# Mutating a nanobody against a beta/gamma crystallin domain

A surface that mixes hydrophobic side chains, exposed backbone and a charged arginine asks a binder to cover nonpolar patches without leaving polar groups stranded. Here that surface belongs to a beta/gamma crystallin domain-containing protein from Streptomycetaceae, and the binder is a nanobody. All structures and binding effects below come from computation, not experiment.

Target sequence: MNQTSCTTGDLLHIWGHYTRPLISGPSGPFEFCAANAGTMGLGIGAWVDKISTGNNDIQMNDANGATVRISRWNIVTFPNQPPNIASIQIF

Starting nanobody: QVQLQESGGGLVQAGGSLRLSCAASGRTGQIVNMGWFRQAPGKEREFVTAIYFFVDLTNYADSVKGRFTISRDNAKNTAYLQMNSLKPEDTAVYYCAGEVFTYRGGPTFYDYWGQGTQVTVSS

The two are predicted to dock like this:
């Protein structure tokens, strides 16, 4: 899984935010884009607000061990209850 | 398993500059973020700055904003702290801390700490 610039709609594109005490790292919104098979850990306190899978079949692994699979060419938004995600995998 | 090693500390005159490095080695997973902390004699450890390795999200303590800049090199698993316009009150041991995705069972933010590097700013 390779992090890349958010330039095209075929990338995995994640919008989220961190909630953390200052002494544990910055809080605030983030976004990143990625491609190619693999797994990326998000660390502690990451909440996924929106995801566009592009040309990627993906799995989100939440902080409690539950999994969510989303097939390619989908956009999913979590406006009220963003999941707390520990890692994301591209197949 | 993961080790953090600071380098670049030393003695510098007020108004001078130093660049610290923190390199992660060993059985590393993915670095999520690295932070810098400092502790002066007789004071509590204080937050200086941190950076995420996969997104553009940073934060700085008010006392260093505009003078210090954090950056990263993902290929080297390394964070850098450029310290400019140094003041005597910046004198401290500087510690690197890291959040690394290597353990799925325990929720901690900074699991790994360096040994520290001394920065001394003379007037």
């Amino acid at each position: 899984m390779n992090q890349t610039s958010c330039t095209t709609g075929d990338l995995l594109h994640i919008w989220g935010h961190y909630t953390r005490p200052l002494i544990s790292g910055p809080s605030g919104p983030f976004e990143f884009c990625a491609a190619n098979a693999g797994t990326m850990g998000l660390g502690i306190g990451a909440w996924v607000d929106k995801i566009s899978t592009g040309n990627n079949d993906i799995q989100m692994n939440d902080a409690n061990g539950a999994t969510v699979r989303i097939s390619r060419w989908n956009i999913v938004t979590f406006p009220n209850q963003p999941p707390n995600i520990a890692s994301i995998q591209i197949f | 398993q993961v080790q953090l090693q600071e380098s670049g500390g030393g003695l510098v005159q007020a108004g001078g500059s130093l660049r610290l490095s923190c390199a992660a080695s060993g059985r590393t997973g993915q670095i999520v973020n690295m932070g810098w902390f400092r502790q002066a004699p007789g004071k509590e450890r204080e937050f200086v700055t941190a950076i995420y390795f996969f997104v553009d999200l940073t934060n700085y303590a008010d006392s260093v904003k505009g003078r210090f800049t954090i950056s990263r090199d993902n290929a080297k698993n390394t964070a850098y702290l450029q310290m400019n316009s140094l003041k005597p009150e910046d004198t401290a041991v500087y510690y690197c801390a890291g959040e690394v995705f290597t353990y799925r069972g325990g929720p901690t933010f900074y699991d790994y700490w360096g040994q520290g590097t001394q920065v001394t700013v003379s007037s």

Numbering is sequential along each chain and follows no antibody scheme. Each step mutates the nanobody and compares it with the baseline, the best design so far.

## 1. L57N + F109R

L57 in CDR2 rests on target P26, while F109 in CDR3 lies against target R20, P21, S24 and I44. The predicted effect is strongly negative. No reliable binding pose emerges, perhaps because both nonpolar contacts turn polar and a positive charge arrives beside target R20.

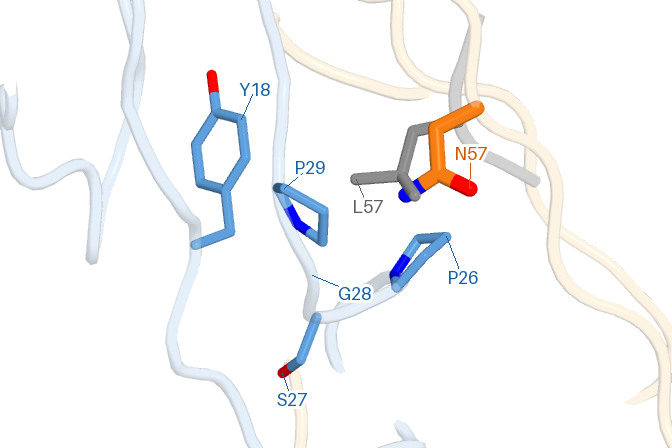
L57N, overlaid on the earlier pose, near target Y18 and P26, with the old side chain gray, the new one orange and target residues blue. Only one of the repeated predictions is pictured each time, with dashes for its possible hydrogen bonds; the discussion ignores those that don't recur across predictions.

## 2. L57R + F101Y

L57 covers target P26, and F101 in CDR3 meets target G41 and S87. The variant scores far below the baseline. Its placement is uncertain; arginine may suit the proline surface poorly, but the added hydroxyl at 101 could also interfere.

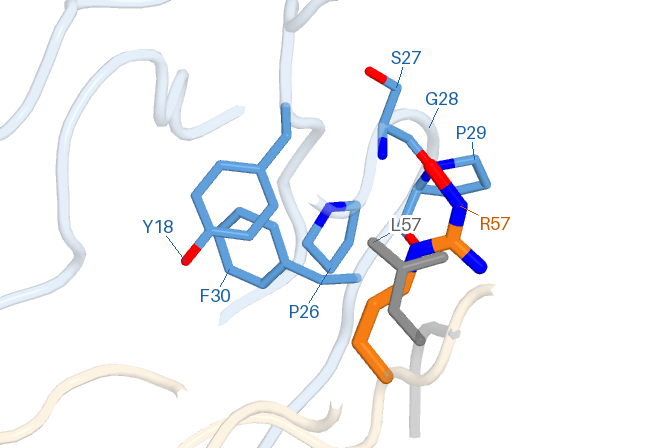
L57R beside target Y18, P26 and F30.

## 3. V55A + E99D

V55 in CDR2 touches target F30 and F32. E99 in CDR3 forms a salt bridge with target R20 and a hydrogen bond to the target's I44 backbone. Predicted binding is sharply reduced, with no dependable pose. Both side chains shorten and may no longer reach their partners.

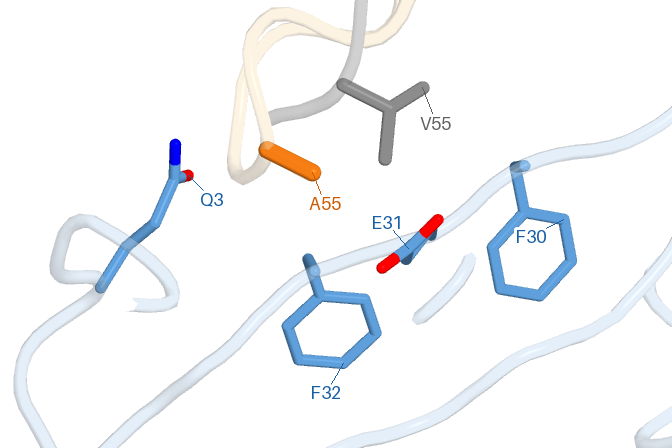
V55A near target F30 and F32.

## 4. Y52N + F109Y

Y52 in CDR2 contacts target Y18, R20 and P26, hydrogen bonding to R20 and the P26 backbone. F109 covers target R20, P21, S24 and I44. This pair ranks better and becomes the baseline.

Y109 keeps the same partners, whereas N52 only grazes target Y18 and P26. Binder A50 loses its hold on target P26, but new hydrogen bonds link binder N33 and N59 to the target backbone at S24 and L22, respectively, and the binder's F54 backbone to target Q3. A smaller residue at 52 may let the loops settle differently, although neither mutation is tested alone.

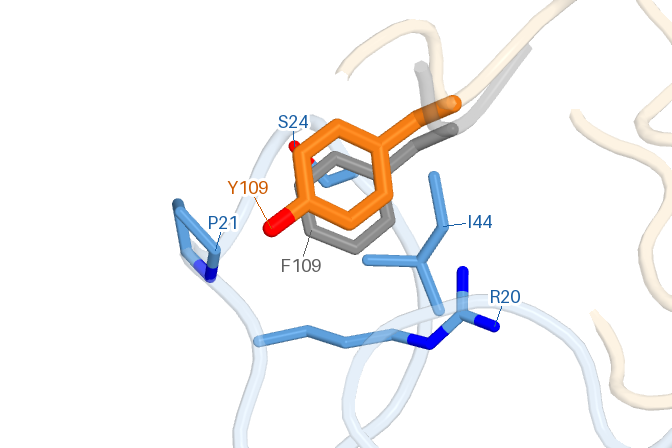
F109Y against target R20, P21, S24 and I44.

## 5. N52W + N59W

N52 lightly touches target Y18 and P26; N59 lies against target G25 and P26 and hydrogen bonds to the L22 and G25 backbone. The result ranks far worse and lacks a trustworthy pose. Two tryptophans probably crowd this loop and sacrifice the bonds made by N59.

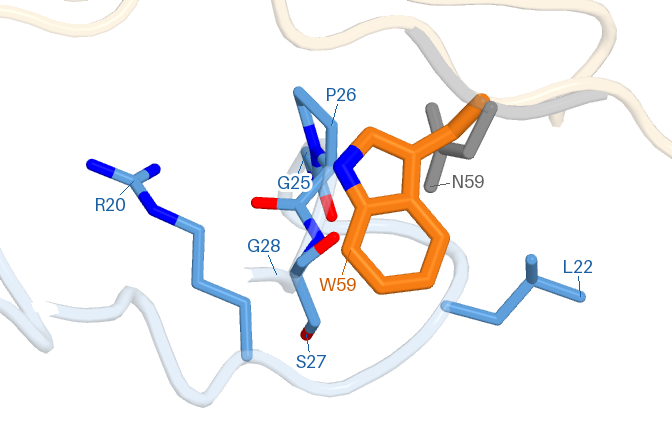
N59W, overlaid on the earlier pose, near target L22, G25 and P26.

## 6. N52L + L57I

N52 skims target Y18 and P26, and L57 now contacts target Y18, P26 and G28. The predicted effect is large and negative. L52 sits more firmly on the same partners, I57 trades target Y18 and G28 for F30, and binder F54 gains target Y18. These contacts do not readily explain the loss.

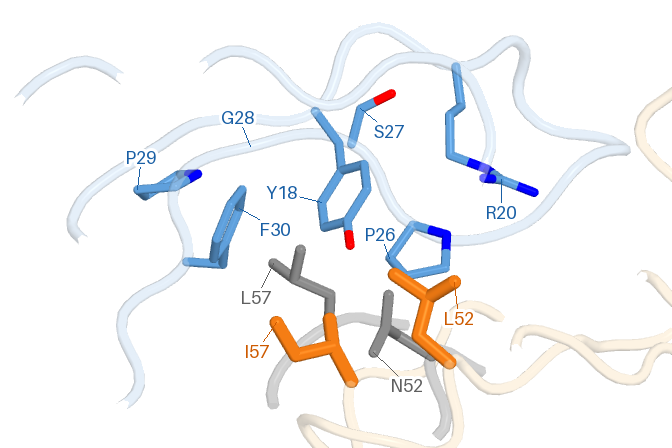
L57I and N52L near target Y18, P26 and F30.

## 7. L57T + Y109R

L57 spans target Y18, P26 and G28, while Y109 covers target R20, P21, S24 and I44. The design scores well below the baseline, and its pose is unresolved. As in step 1, a polar residue at 57 accompanies arginine near target R20, so either could be responsible.

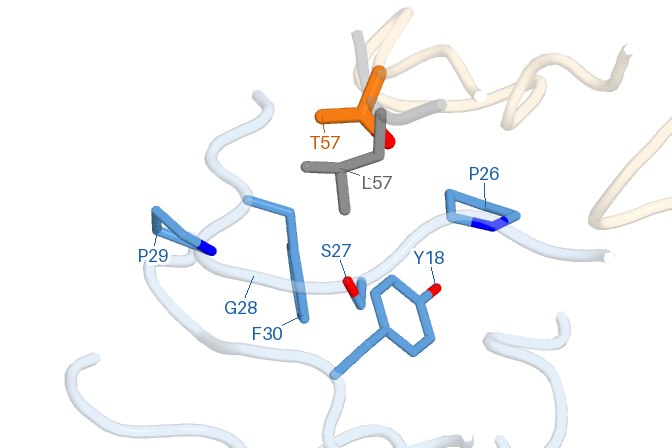
L57T near target Y18, P26 and G28.

## 8. Q30M + A50V

Q30 in CDR1 touches target G41 and hydrogen bonds to its backbone; A50 in CDR2 brushes target G25 and P26. Predicted binding is greatly reduced, leaving no well-defined complex. Methionine cannot replace the amide's hydrogen bonding, and valine may need more room than is available.

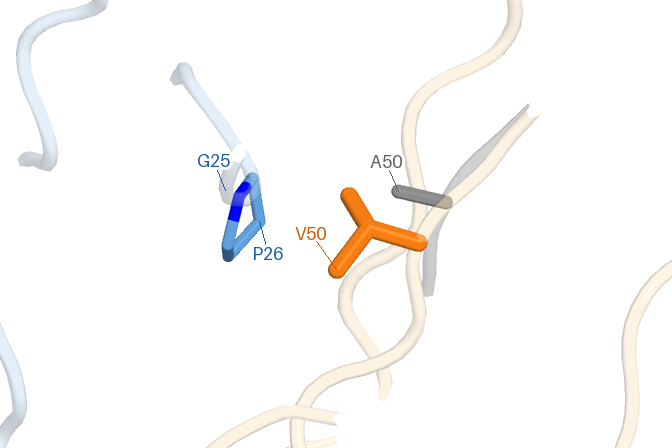
A50V beside target G25 and P26.

## 9. L57I + Y110L

L57 lies across target Y18, P26 and G28, and Y110 in CDR3 leans on target S24. The pair ranks much worse, with an uncertain placement. Isoleucine features in a second large loss, hinting that shape matters at 57, though removing the ring at 110 may contribute.

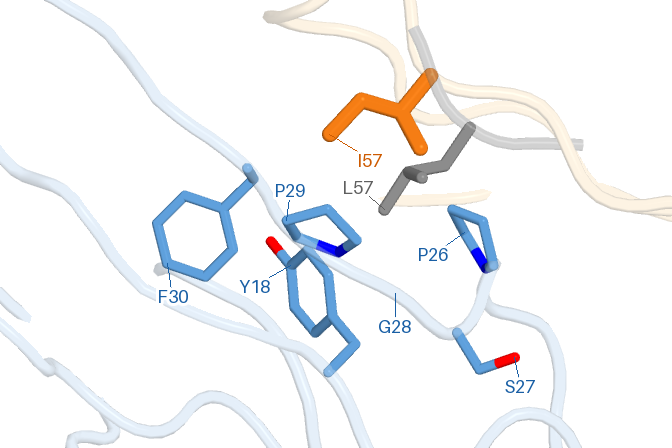
L57I near target Y18, P26 and G28.

## 10. V55A + E99D

The mutations of step 3 return on the current baseline, where V55 touches target F30 and E99 still bonds to target R20 and I44. Again the predicted effect is strongly negative and no reliable pose appears, consistent with a need for reach at one or both positions.

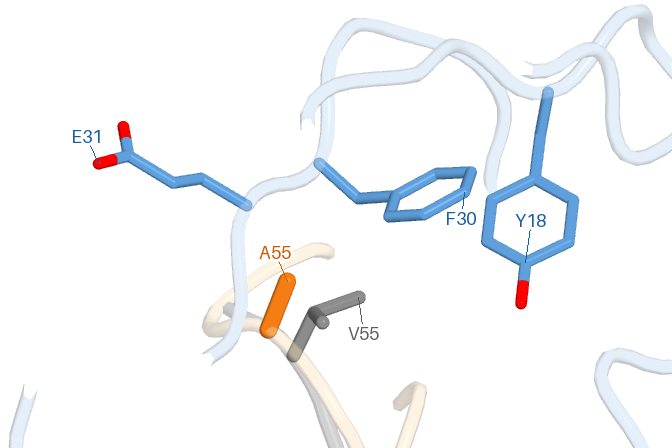
V55A near target Y18 and F30.

## 11. L57E + N59S

L57 and N59 both contact target P26, and N59 also bonds to the target backbone at L22 and G25. This variant scores far below the baseline and cannot be placed with confidence. Glutamate likely suits the nonpolar surface poorly, and serine may be too short to keep those bonds.

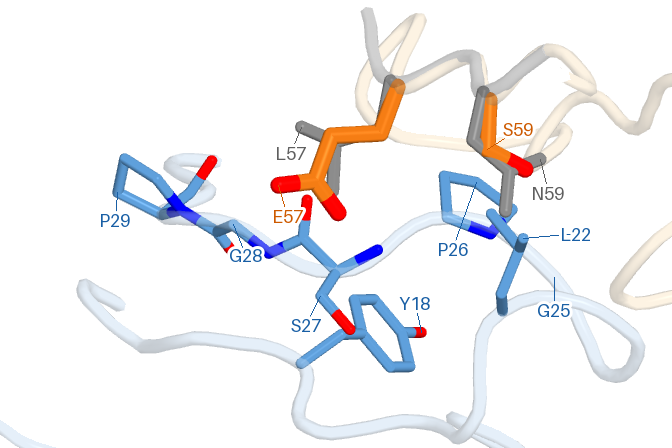
L57E and N59S, overlaid on the earlier pose, near target L22, G25 and P26.

## 12. P107N + Y110W

In CDR3, P107 only brushes target I44, and Y110 rests against target S24. Predicted binding is improved, and both mutations are carried forward.

N107 makes fuller contact with target I44. W110 keeps target S24 and adds a hydrogen bond to the I23 backbone, presumably through its indole NH. Binder F54 gains target G41, while binder N33 loses its bond to target S24. Either new residue could account for the gain.

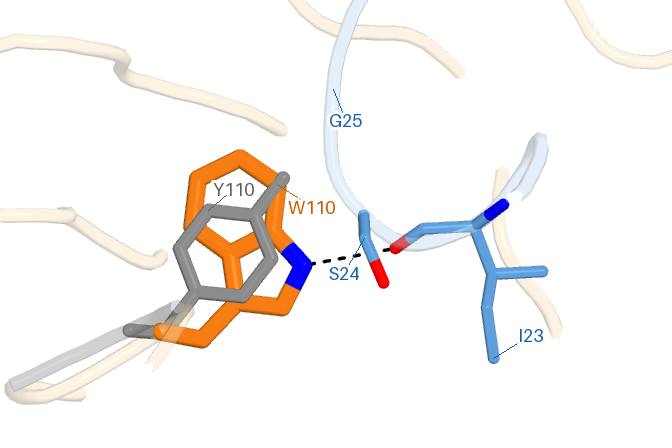
Y110W beside target I23 and S24.

## 13. F54S + F101S

F54 in CDR2 covers target M40, G41 and L42, with its backbone bonded to target Q3; F101 contacts target G41, A86 and S87. The design ranks far worse.

S54 keeps target Q3 and M40 and bonds to the G41 backbone but loses L42, and S101 makes only glancing contacts. New hydrogen bonds from binder N52 to target Y18 and binder Y103 to target S87 apparently cannot offset the lost nonpolar surface.

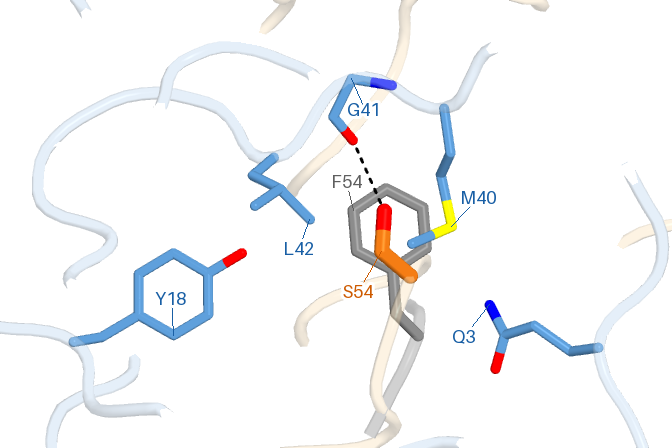
F54S near target Q3, M40, G41 and L42.

## 14. N33E + F54M

N33 in CDR1 grazes target R20, S24, G25 and P26, while F54 lies over target M40 through L42. The predicted effect is strongly negative.

E33 gains a salt bridge with target R20, and M54 contacts target F32, M40 and L42. However, binder F47, L57 and N59 lose their links to target I23, G28 and L22, respectively, although N59 gains a bond to target S24. The new charge may shift the interface at too high a cost.

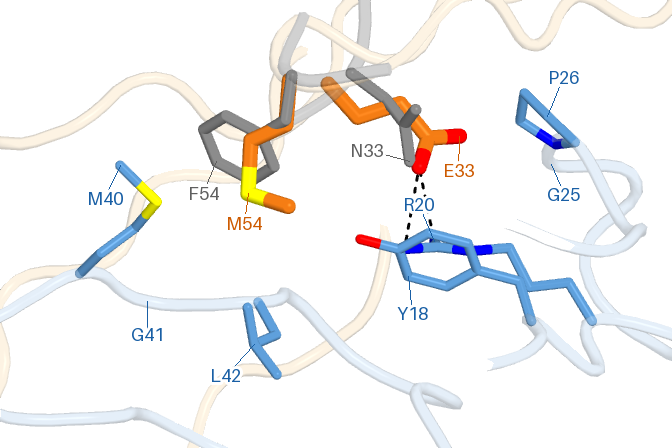
F54M and N33E near target R20, P26, M40 and L42.

## 15. N33S + F101A

N33 lightly touches target R20 and the S24 to P26 loop, and F101 meets target G41, A86 and S87. The variant scores much lower than the baseline. S33 only skims target R20, A101 retains just target G41, and binder F54 loses that glycine. Together with step 13, this suggests that position 101 needs bulk.

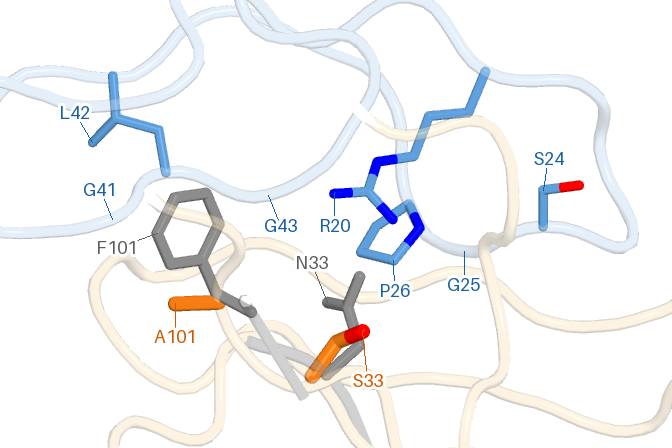
F101A and N33S near target R20 and G41.

## 16. Q30W + Y109F

Q30 contacts target M40 and G41, bonding to the G41 backbone; Y109 covers target R20, P21, S24 and I44. Predicted binding is heavily reduced, and no dependable pose is found. Phenylalanine at 109 made those same contacts in the starting design, so the bulky tryptophan is the likelier cause.

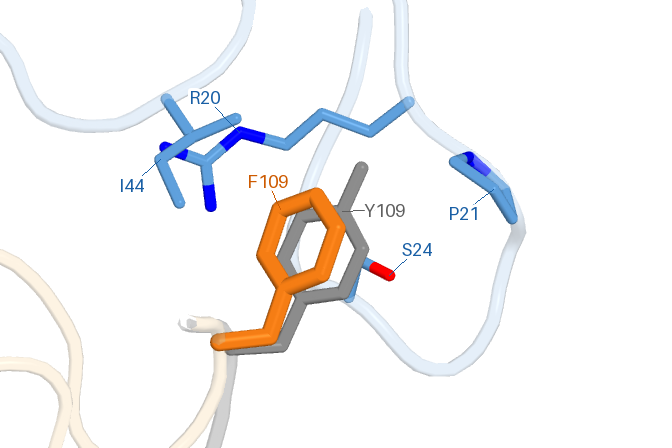
Y109F against target R20, P21, S24 and I44.

## 17. N33V + F54L

N33 sits loosely by target R20 and the S24 to P26 loop, and F54 covers target M40, G41 and L42. The predicted effect is positive, making this the new baseline.

V33 remains a marginal contact. L54 keeps target L42 and the backbone bond to Q3 but gives up M40 and G41, while binder V55 gains target Y18 and binder E99 settles against target I44. The new residues may let their neighbors fit better, though the contacts do not settle the cause.

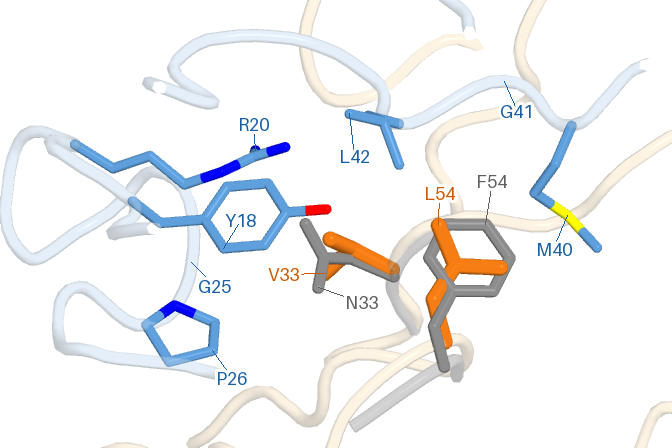
F54L and N33V near target R20, P26 and L42.

## 18. Q30I + V55P

Q30 touches target M40 and bonds to the G41 backbone, while V55 contacts target Y18 and F30. The pair ranks far worse.

I30 has no lasting target contact. P55 adds target F32, and binder N52 gains bonds to target Y18 and R20, but binder L54 loses target Q3 and binder L57 loses target Y18 and G28. Removing the amide and constraining CDR2 with proline may both be costly.

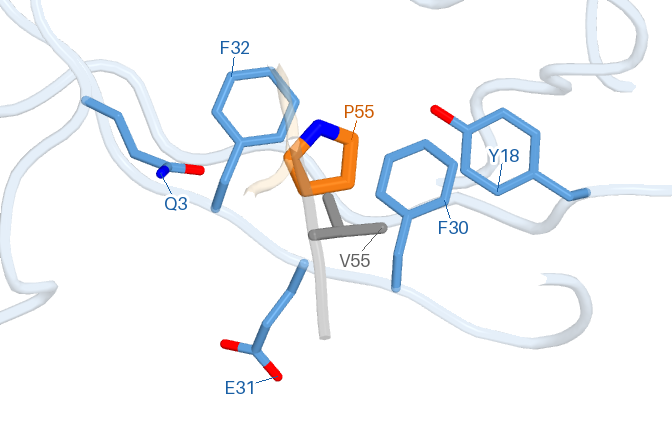
V55P near target Q3, Y18, F30 and F32.

## The final design and what the target favors

The best design comes from step 17 and carries N33V + Y52N + F54L + P107N + F109Y + Y110W. It ranks far better than the start, with a confidently predicted interface.

Final nanobody: QVQLQESGGGLVQAGGSLRLSCAASGRTGQIVVMGWFRQAPGKEREFVTAINFLVDLTNYADSVKGRFTISRDNAKNTAYLQMNSLKPEDTAVYYCAGEVFTYRGGNTYWDYWGQGTQVTVSS

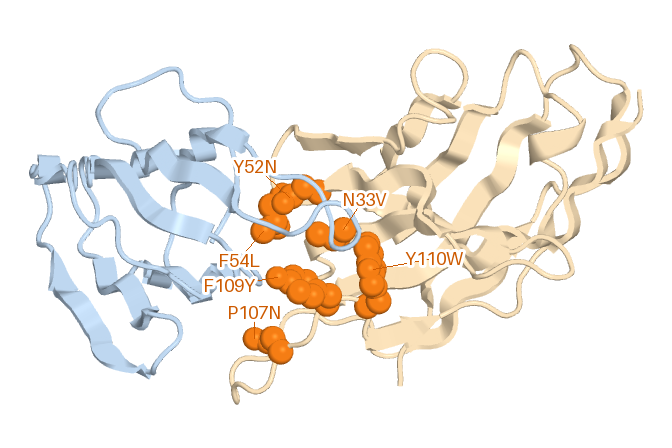
The final complex, with the target pale blue, the binder pale orange and side chains that differ from the start as orange spheres.

Because mutations come in pairs, preferences at single positions remain inferences. The predictions favor nonpolar cover from the binder: L57 over target Y18 and P26, V55 against target Y18 and F30, L54 beside target L42, F101 over target G41, A86 and S87, and an aromatic ring at 109 across target R20, P21 and I44.

They also favor polar groups that reach the target backbone: binder Q30 to G41, N59 to L22 and G25, W110 to I23, and E99 to I44, with that glutamate also pairing with target R20. The best design combines these with asparagine at 52 and 107 and valine at 33.

The predictions disfavor replacing Q30 or L57, shrinking F101, shortening V55 and E99 together, crowding 52 and 59, and placing arginine at 109. Extra hydrogen bonds or salt bridges do not rescue variants that give up established contacts.